# Mutating a nanobody against a Geodermatophilaceae protein

The target is an endonuclease domain-containing protein from Geodermatophilaceae, possibly a single domain of it: MRLLLHRSDLPTPTAQHRVLDARGRFVAIVDFAWPERRIALEYDGRWHGEPGQFAKDRARLNRLTAAGWRVLFVTAEDMRDPALLLRRIAAALAW

The starting nanobody, numbered sequentially along its chain, is: DVQLQASGGGSVQAGGSLRLSCVASQNISSFLAMGWYRQVPGSQRERVALITEDGTMYAGSVEGRFTISRDNAKNSIYLQMNNLKPEDSAVYYCRALRKRDYWGQGTQVTVSS

Predicted starting complex, target first:
Amino acid sequence: MRLLLHRSDLPTPTAQHRVLDARGRFVAIVDFAWPERRIALEYDGRWHGEPGQFAKDRARLNRLTAAGWRVLFVTAEDMRDPALLLRRIAAALAW
Amino acid sequence: DVQLQASGGGSVQAGGSLRLSCVASQNISSFLAMGWYRQVPGSQRERVALITEDGTMYAGSVEGRFTISRDNAKNSIYLQMNNLKPEDSAVYYCRALRKRDYWGQGTQVTVSS
Repeated sequence: MRLLLHRSDLPTPTAQHRVLDARGRFVAIVDFAWPERRIALEYDGRWHGEPGQFAKDRARLNRLTAAGWRVLFVTAEDMRDPALLLRRIAAALAW
Repeated sequence: DVQLQASGGGSVQAGGSLRLSCVASQNISSFLAMGWYRQVPGSQRERVALITEDGTMYAGSVEGRFTISRDNAKNSIYLQMNNLKPEDSAVYYCRALRKRDYWGQGTQVTVSS
């Protein structure tokens, strides 16, 4: 994932970015971020279910959304078409 | 370095039309996205329209009235603005994305009732 983003024409993201809310309180650490656009990108190959993990992931996403962030999830399937993936990220960054 | 030159602004009565142009100094096919933003003094820039290889997107307030288009041969994008309203009055900026954002200078659109 990091190498794909680095070699692309996308703006360079910040890896392992600490997201803060408007009051400076910690929200989450995201895999990749474009903080100036409040966009996070996360590799979602880790959705393997411990009981309660889905609810924790939902709560984290809700906190990120409440802090004004949009989170894009990348699956293993998305990595099979990197050009399409990069175009989808670019559209989100531009919008 | 990339330069974007916006033009086509002006004054028009409500219900009228304007066409904005943005000419790039480089081949626009190399950009991941291009678009139009607008700003009223004292407010943040807001998105208006976006064009990519995969299509177009519009802010809800302009959908059905504005059309973004691209002409690769002229290194240009356009914004056709129809049925203009006083609330469309703003400085309009063109934008291009490739590794970083590039912004044009603004062009003023003024719509009088």

Every structure here, and every gain, loss or tie in binding, is a computational estimate rather than a measurement.

## CDR2 and the neighboring loops

Problem: Rate the binder mutations S30G/L50I against the starting design: helps, hurts, or neutral?

Solution: Neutral, by prediction. In CDR1, G30 only grazes target D9, as serine does. In CDR2, I50 rests on target A91, A94 and W95 just like leucine, so this hydrophobic patch seems to accept either isomer. The starting design remains the running best.

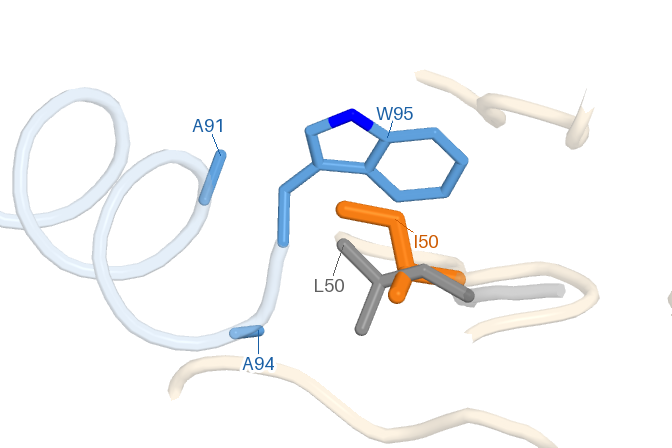
L50I beside target A91, A94 and W95, with the old side chain gray, the new one orange and target residues blue. In every panel, a dashed line is a polar contact in that particular model; the text follows the consensus of the predictions, so the two can differ.

Problem: What's the binding verdict on E53T/K99D?

Solution: Unfavorable: weaker predicted binding. In the running best, CDR2's E53 leans on target R87, while CDR3's K99 hydrogen-bonds to the target backbone at S8, D9 and L10. The variant cannot be placed reliably, so its contacts are unknown. An aspartate might be repelled by target D9, but either mutation could be responsible.

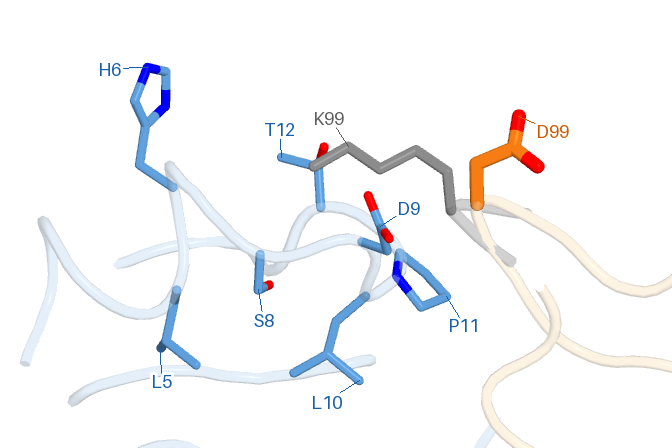
K99D and the target stretch from L5 to T12.

Problem: Does L50H/M57L confer improved recognition of the target?

Solution: No, predicted recognition worsens. The original CDR2 residues both lie against target W95, with L50 also covering A91 and A94. The variant's position is uncertain, though a polar histidine plausibly suits this greasy patch less well than leucine or isoleucine.

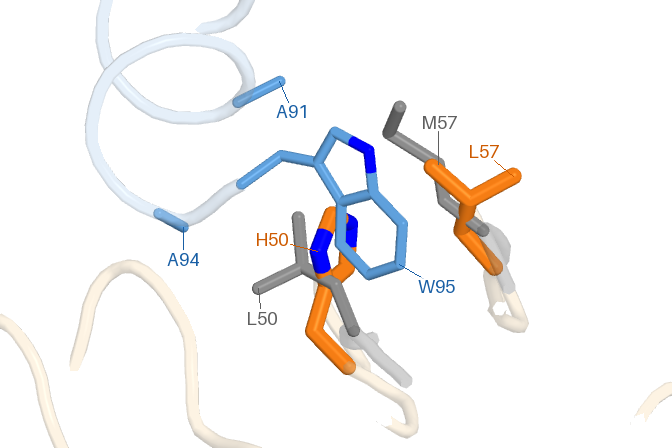
L50H/M57L near target A91, A94 and W95.

Problem: Rate E53Q/M57K: helps, hurts, or neutral?

Solution: It is predicted to help. Q53 meets target R87 as glutamate does, and K57 takes over methionine's contact with target W95. Lysine can lay its long chain along an aromatic ring, but the unchanged contacts do not explain the gain. Both mutations enter the running best.

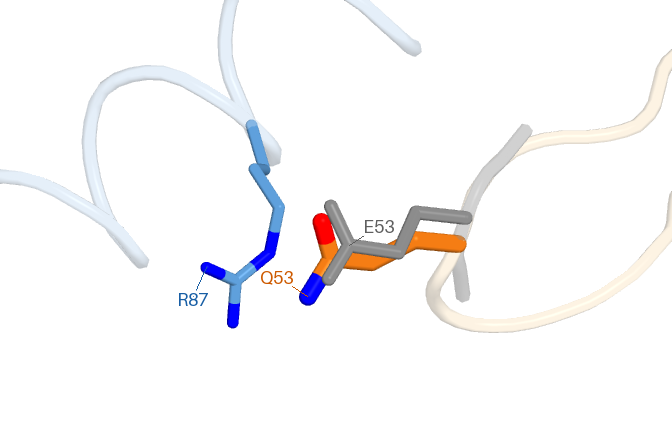
E53Q next to target R87.

Problem: What's the binding verdict on L50Y/K99V?

Solution: Unfavorable: much weaker predicted binding, with no trustworthy model of the complex. Tyrosine may be too bulky for the place L50 occupies on target A91, A94 and W95. Valine lacks the amino group with which K99 can bond to the target backbone at S8 and L10. Either could account for the loss.

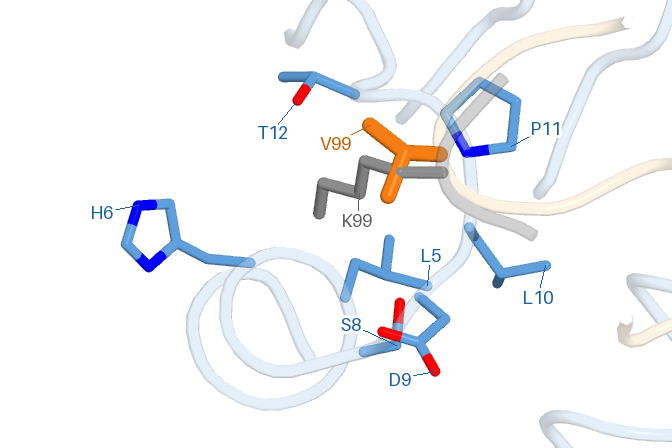
K99V and the target stretch from L5 to T12.

## The target's C-terminal helix and N-terminal loop

Problem: Does D54I/R98K confer improved recognition of the target?

Solution: No; predicted recognition is essentially unaffected. CDR2's D54 forms a salt bridge with target R87, whereas I54 spreads over target R87, R88 and A91, and binder L50 loses touch with A91. The added packing may offset the missing bridge. In CDR3, K98 sits against target D9 like arginine. Neither mutation is kept.

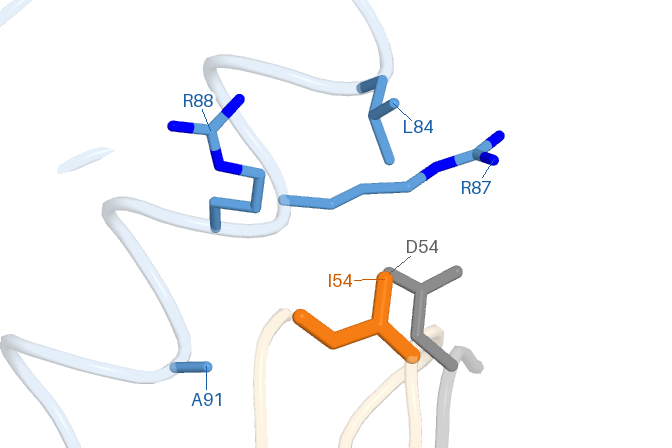
D54I among target L84, R87, R88 and A91.

Problem: Rate T52D/L97I: helps, hurts, or neutral?

Solution: It hurts badly in the prediction. CDR2's T52 normally touches target A91, and CDR3's L97 covers target P11 and A94. No dependable arrangement emerges for the variant. A charge against alanine could be costly, as could isoleucine's branching close to the backbone.

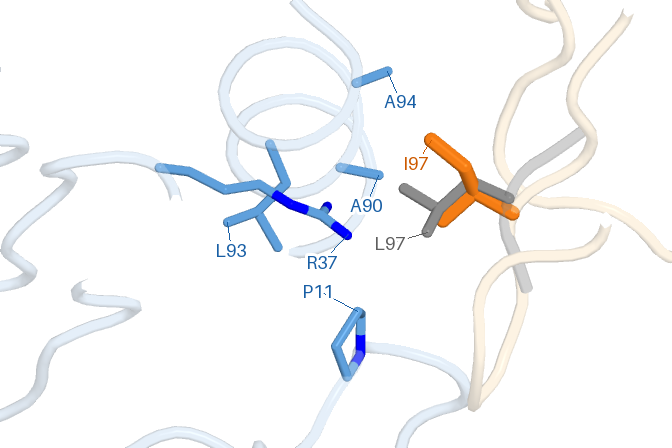
L97I near target P11, A90, L93 and A94.

Problem: What's the binding verdict on L32P/Y58F?

Solution: Indifferent: no real change is expected. In CDR1, P32 keeps leucine's contacts with target D9 and L10 but misses A90. CDR2's residue 58 only brushes target W95 either way. Binder R98 trades packing for a salt bridge with target D9, and binder K99 bonds to the target's H6 backbone, perhaps compensating. The running best stands.

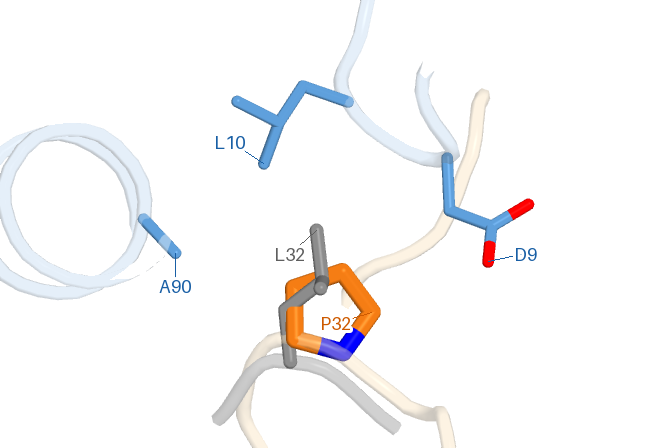
L32P beside target D9, L10 and A90.

Problem: Does T52V/Q53D confer improved recognition of the target?

Solution: No, predicted recognition worsens. V52 retains threonine's contact with target A91, but D53 hardly reaches target R87, which glutamine rests against. Despite the opposite charges, no salt bridge appears. Reach may matter more than charge here, although the valine could also contribute.

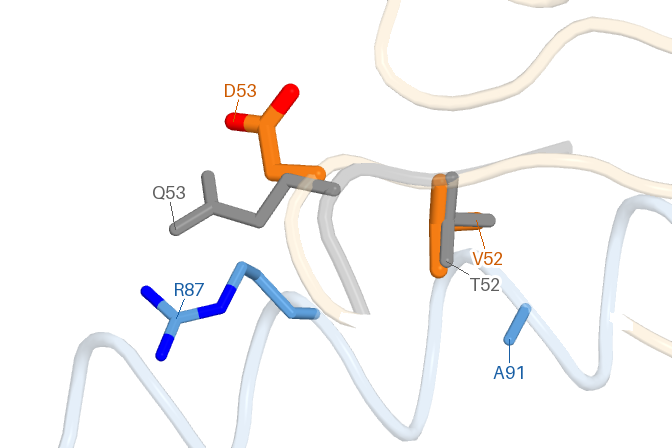
T52V/Q53D facing target R87 and A91.

Problem: Rate K57S/R95K: helps, hurts, or neutral?

Solution: Neutral, as computed. S57 largely gives up lysine's contact with target W95. In CDR3, K95 keeps arginine's hydrogen bond to the target's A94 backbone but no longer nestles against that residue, and its positive charge still lies near target R37. Binder R47 is no longer close to the like-charged target R70. The lost packing appears tolerable, but the variant is not adopted.

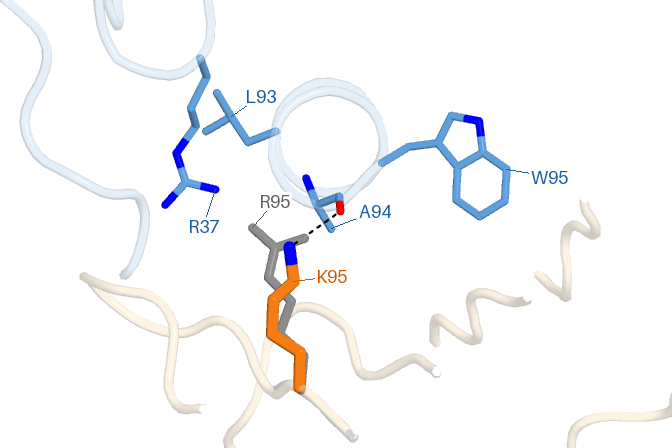
R95K near target R37, L93, A94 and W95.

Problem: What's the binding verdict on L97I/R98W?

Solution: Unfavorable: weaker predicted binding. I97 adds target A90 and L93 to leucine's P11 and A94 contacts, W98 adds a hydrogen bond to target D9, and binder A33 reaches target A90. However, binder K99 loses its bonds to the target backbone at S8 and L10. Those bonds may be worth more than the additions.

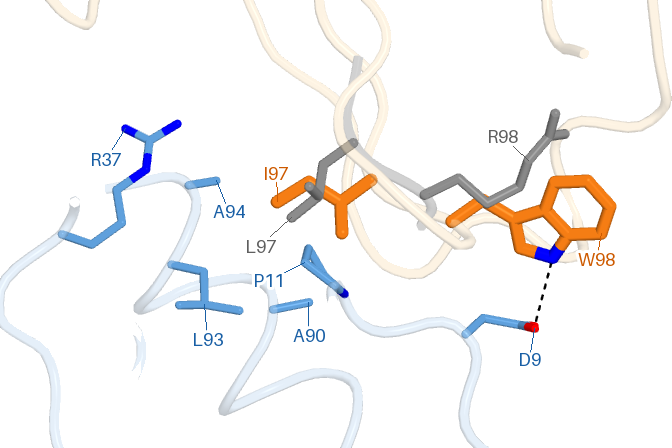
L97I/R98W with target D9, P11, A90, L93 and A94.

## CDR1, CDR3 and the surface around target L93

Problem: Does L32N/D101Y confer improved recognition of the target?

Solution: Yes, predicted recognition improves greatly. N32 preserves leucine's contacts with target L10 and A90 and adds a hydrogen bond to the target's D9 backbone. In CDR3, Y101 replaces aspartate's salt bridge to target R37 with packing against target L93 and a bond to its backbone. Binder R47 also ends up clear of target R70. Backbone bonds and nonpolar contact may outweigh an ion pair that competes with water. Both mutations join the running best.

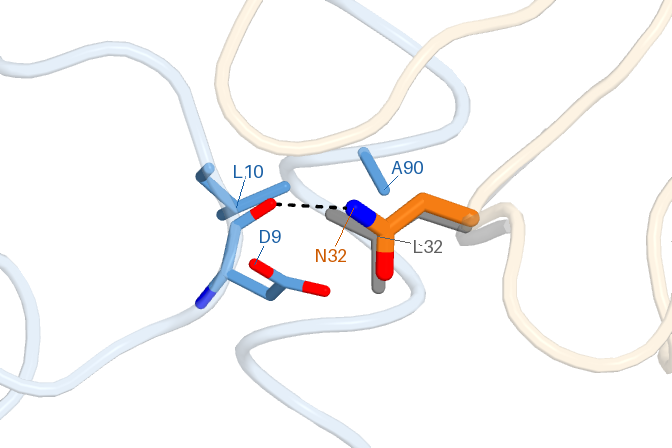
L32N beside target D9, L10 and A90.

Problem: Rate K99R/Y101D: helps, hurts, or neutral?

Solution: It hurts substantially, by prediction. R99 keeps lysine's backbone bonds and adds a bond to target T12, but stops lying against target D9 and L10. D101 recovers the salt bridge to target R37 and forfeits tyrosine's hold on target L93. Binder L97 slips off target A90, and binder R47 again approaches target R70. The bridge seems a poor substitute for the ring.

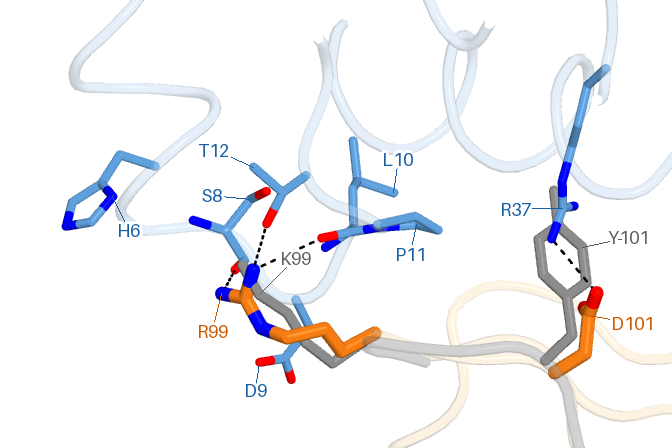
K99R/Y101D with target S8, D9, L10, T12 and R37.

Problem: What's the binding verdict on D54I/R98K in the present running best?

Solution: Indifferent: no real predicted change. I54 again exchanges the salt bridge with target R87 for packing across target R87, R88 and A91, while K98 stays on target D9. Binder L97 loses target A90. A tie in both backgrounds suggests that this bridge is replaceable. D54 and R98 stay.

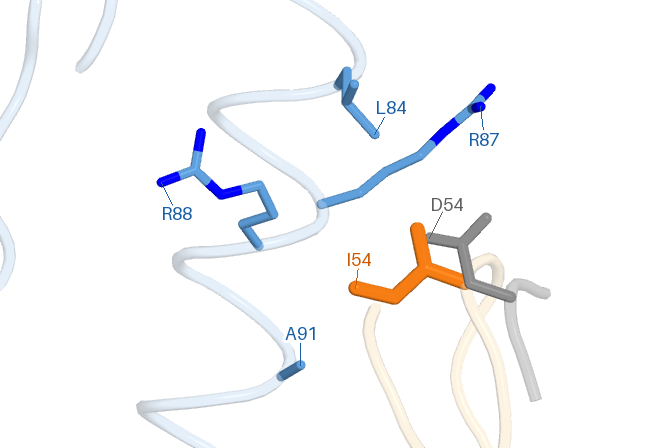
D54I among target L84, R87, R88 and A91.

Problem: Does K99R/Y101E confer improved recognition of the target?

Solution: No, predicted recognition worsens sharply. R99 holds the same target backbone as lysine and reaches target T12. E101 pairs with target R37 but leaves L93 uncovered. Binder N32 and L97 lose target L10 and A90, respectively, and binder R47 nears target R70. The longer acid offers no evident rescue, though the shared K99R could also be at fault.

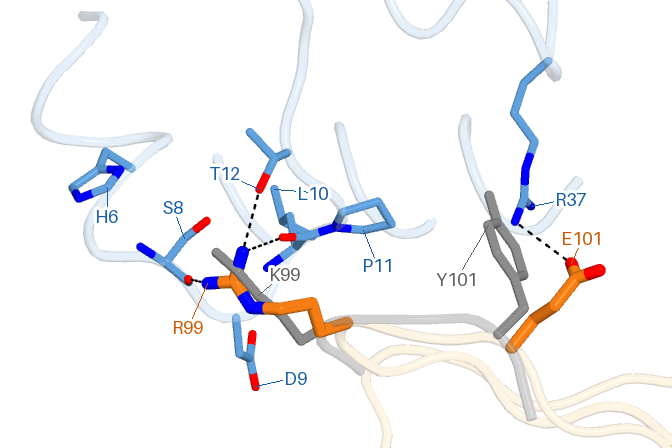
K99R/Y101E with target S8, D9, L10, T12 and R37.

Problem: Rate N32Y/Y101D: helps, hurts, or neutral?

Solution: It is expected to hurt a great deal. Y32 lies against target D9, L10 and A90 but lacks asparagine's backbone bond. D101 again swaps target L93 for the R37 bridge, with binder R47 near target R70. A large loss with K99 intact strengthens the case for Y101, without isolating it.

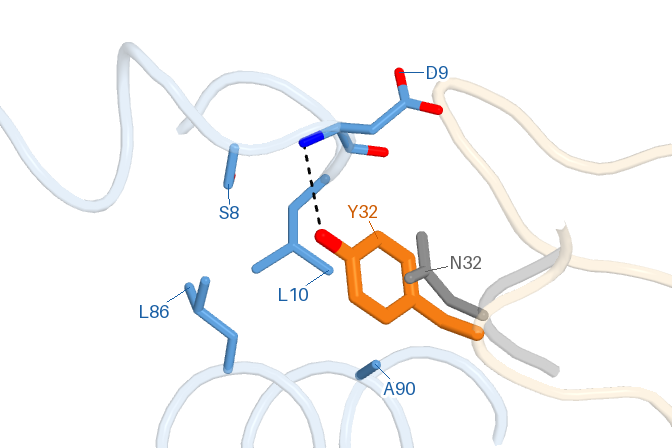
N32Y near target S8, D9, L10, L86 and A90.

Problem: What's the binding verdict on N32W/L97M?

Solution: Favorable: stronger predicted binding. W32 keeps the bond to the target's D9 backbone and extends its packing beyond L10 and A90 to D9, L86 and R87. Tryptophan combines a hydrogen-bond donor with a broad ring, which may suit a site spanning loop and helix. M97 matches leucine's contacts with target P11, A90, L93 and A94, and binder R98 gains a salt bridge to target D9. Both mutations pass into the running best.

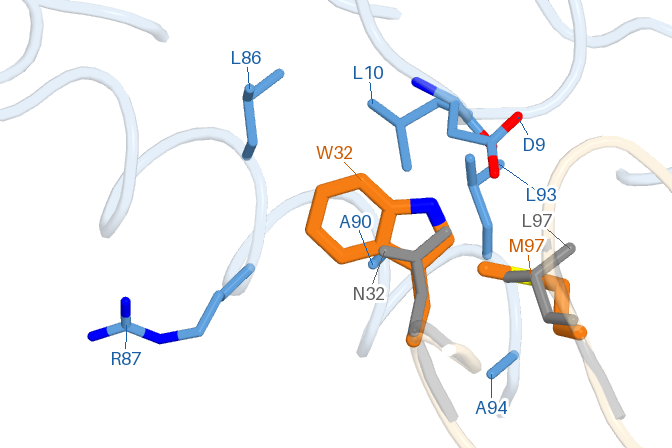
N32W/L97M with target D9, L10, L86, R87, A90, L93 and A94.

Problem: Does W32Y/Y101D confer improved recognition of the target?

Solution: No, predicted recognition is far poorer. Y32 abandons target D9, L86 and R87, shifting toward P11, L93 and A94 and bonding to R37. D101 bridges to target R37 but loses tyrosine's contacts with P11 and L93. Binder K99 gains bonds to the target backbone at L5 and H6, while binder Y37 and R95 let go of target A94. The whole nanobody appears to settle differently.

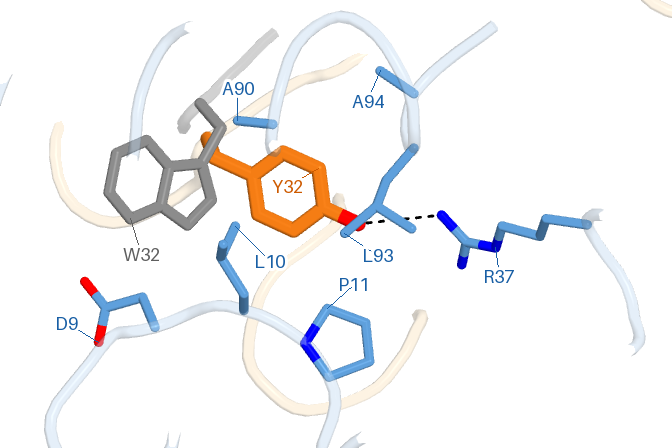
W32Y near target D9, L10, P11, R37, A90, L93 and A94.

## What the target wants from a binder

The best design overall carries L32W/E53Q/M57K/L97M/D101Y. Its predicted binding is far better than the start's, and its modelled interface is moderately confident.

Its sequence is: DVQLQASGGGSVQAGGSLRLSCVASQNISSFWAMGWYRQVPGSQRERVALITQDGTKYAGSVEGRFTISRDNAKNSIYLQMNNLKPEDSAVYYCRAMRKRYYWGQGTQVTVSS

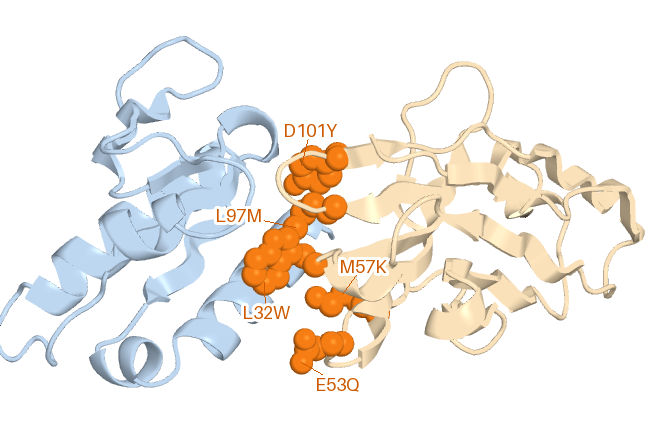
The final complex, with the target pale blue, the binder pale orange and side chains that differ from the start as orange spheres.

The predictions favor a binder that covers the nonpolar face of the target's last helix and hydrogen-bonds to exposed backbone nearby. Mutations come in pairs throughout, so each preference is an inference.

The strongest cases are for tryptophan at binder 32, spanning target D9 to A90, and tyrosine at binder 101, covering target P11 and L93 while bonding to R37. Methionine or leucine at binder 97 fills in the nonpolar surface, and lysine at binder 99 grips the target loop. Leucine or isoleucine suits binder 50, against target A94 and W95, where framework Y37 and R47 and CDR3's R95 supply backbone bonds. Threonine at 52 and glutamine at 53 are favored, while binder 54 and 57 look permissive and 98 accepts arginine or lysine.

The predictions discourage acids at binder 101, even when they bridge to target R37. They also disfavor variants with histidine or tyrosine at binder 50, aspartate or valine at 52, short side chains at 53, isoleucine at 97, or aspartate, valine or arginine in place of K99.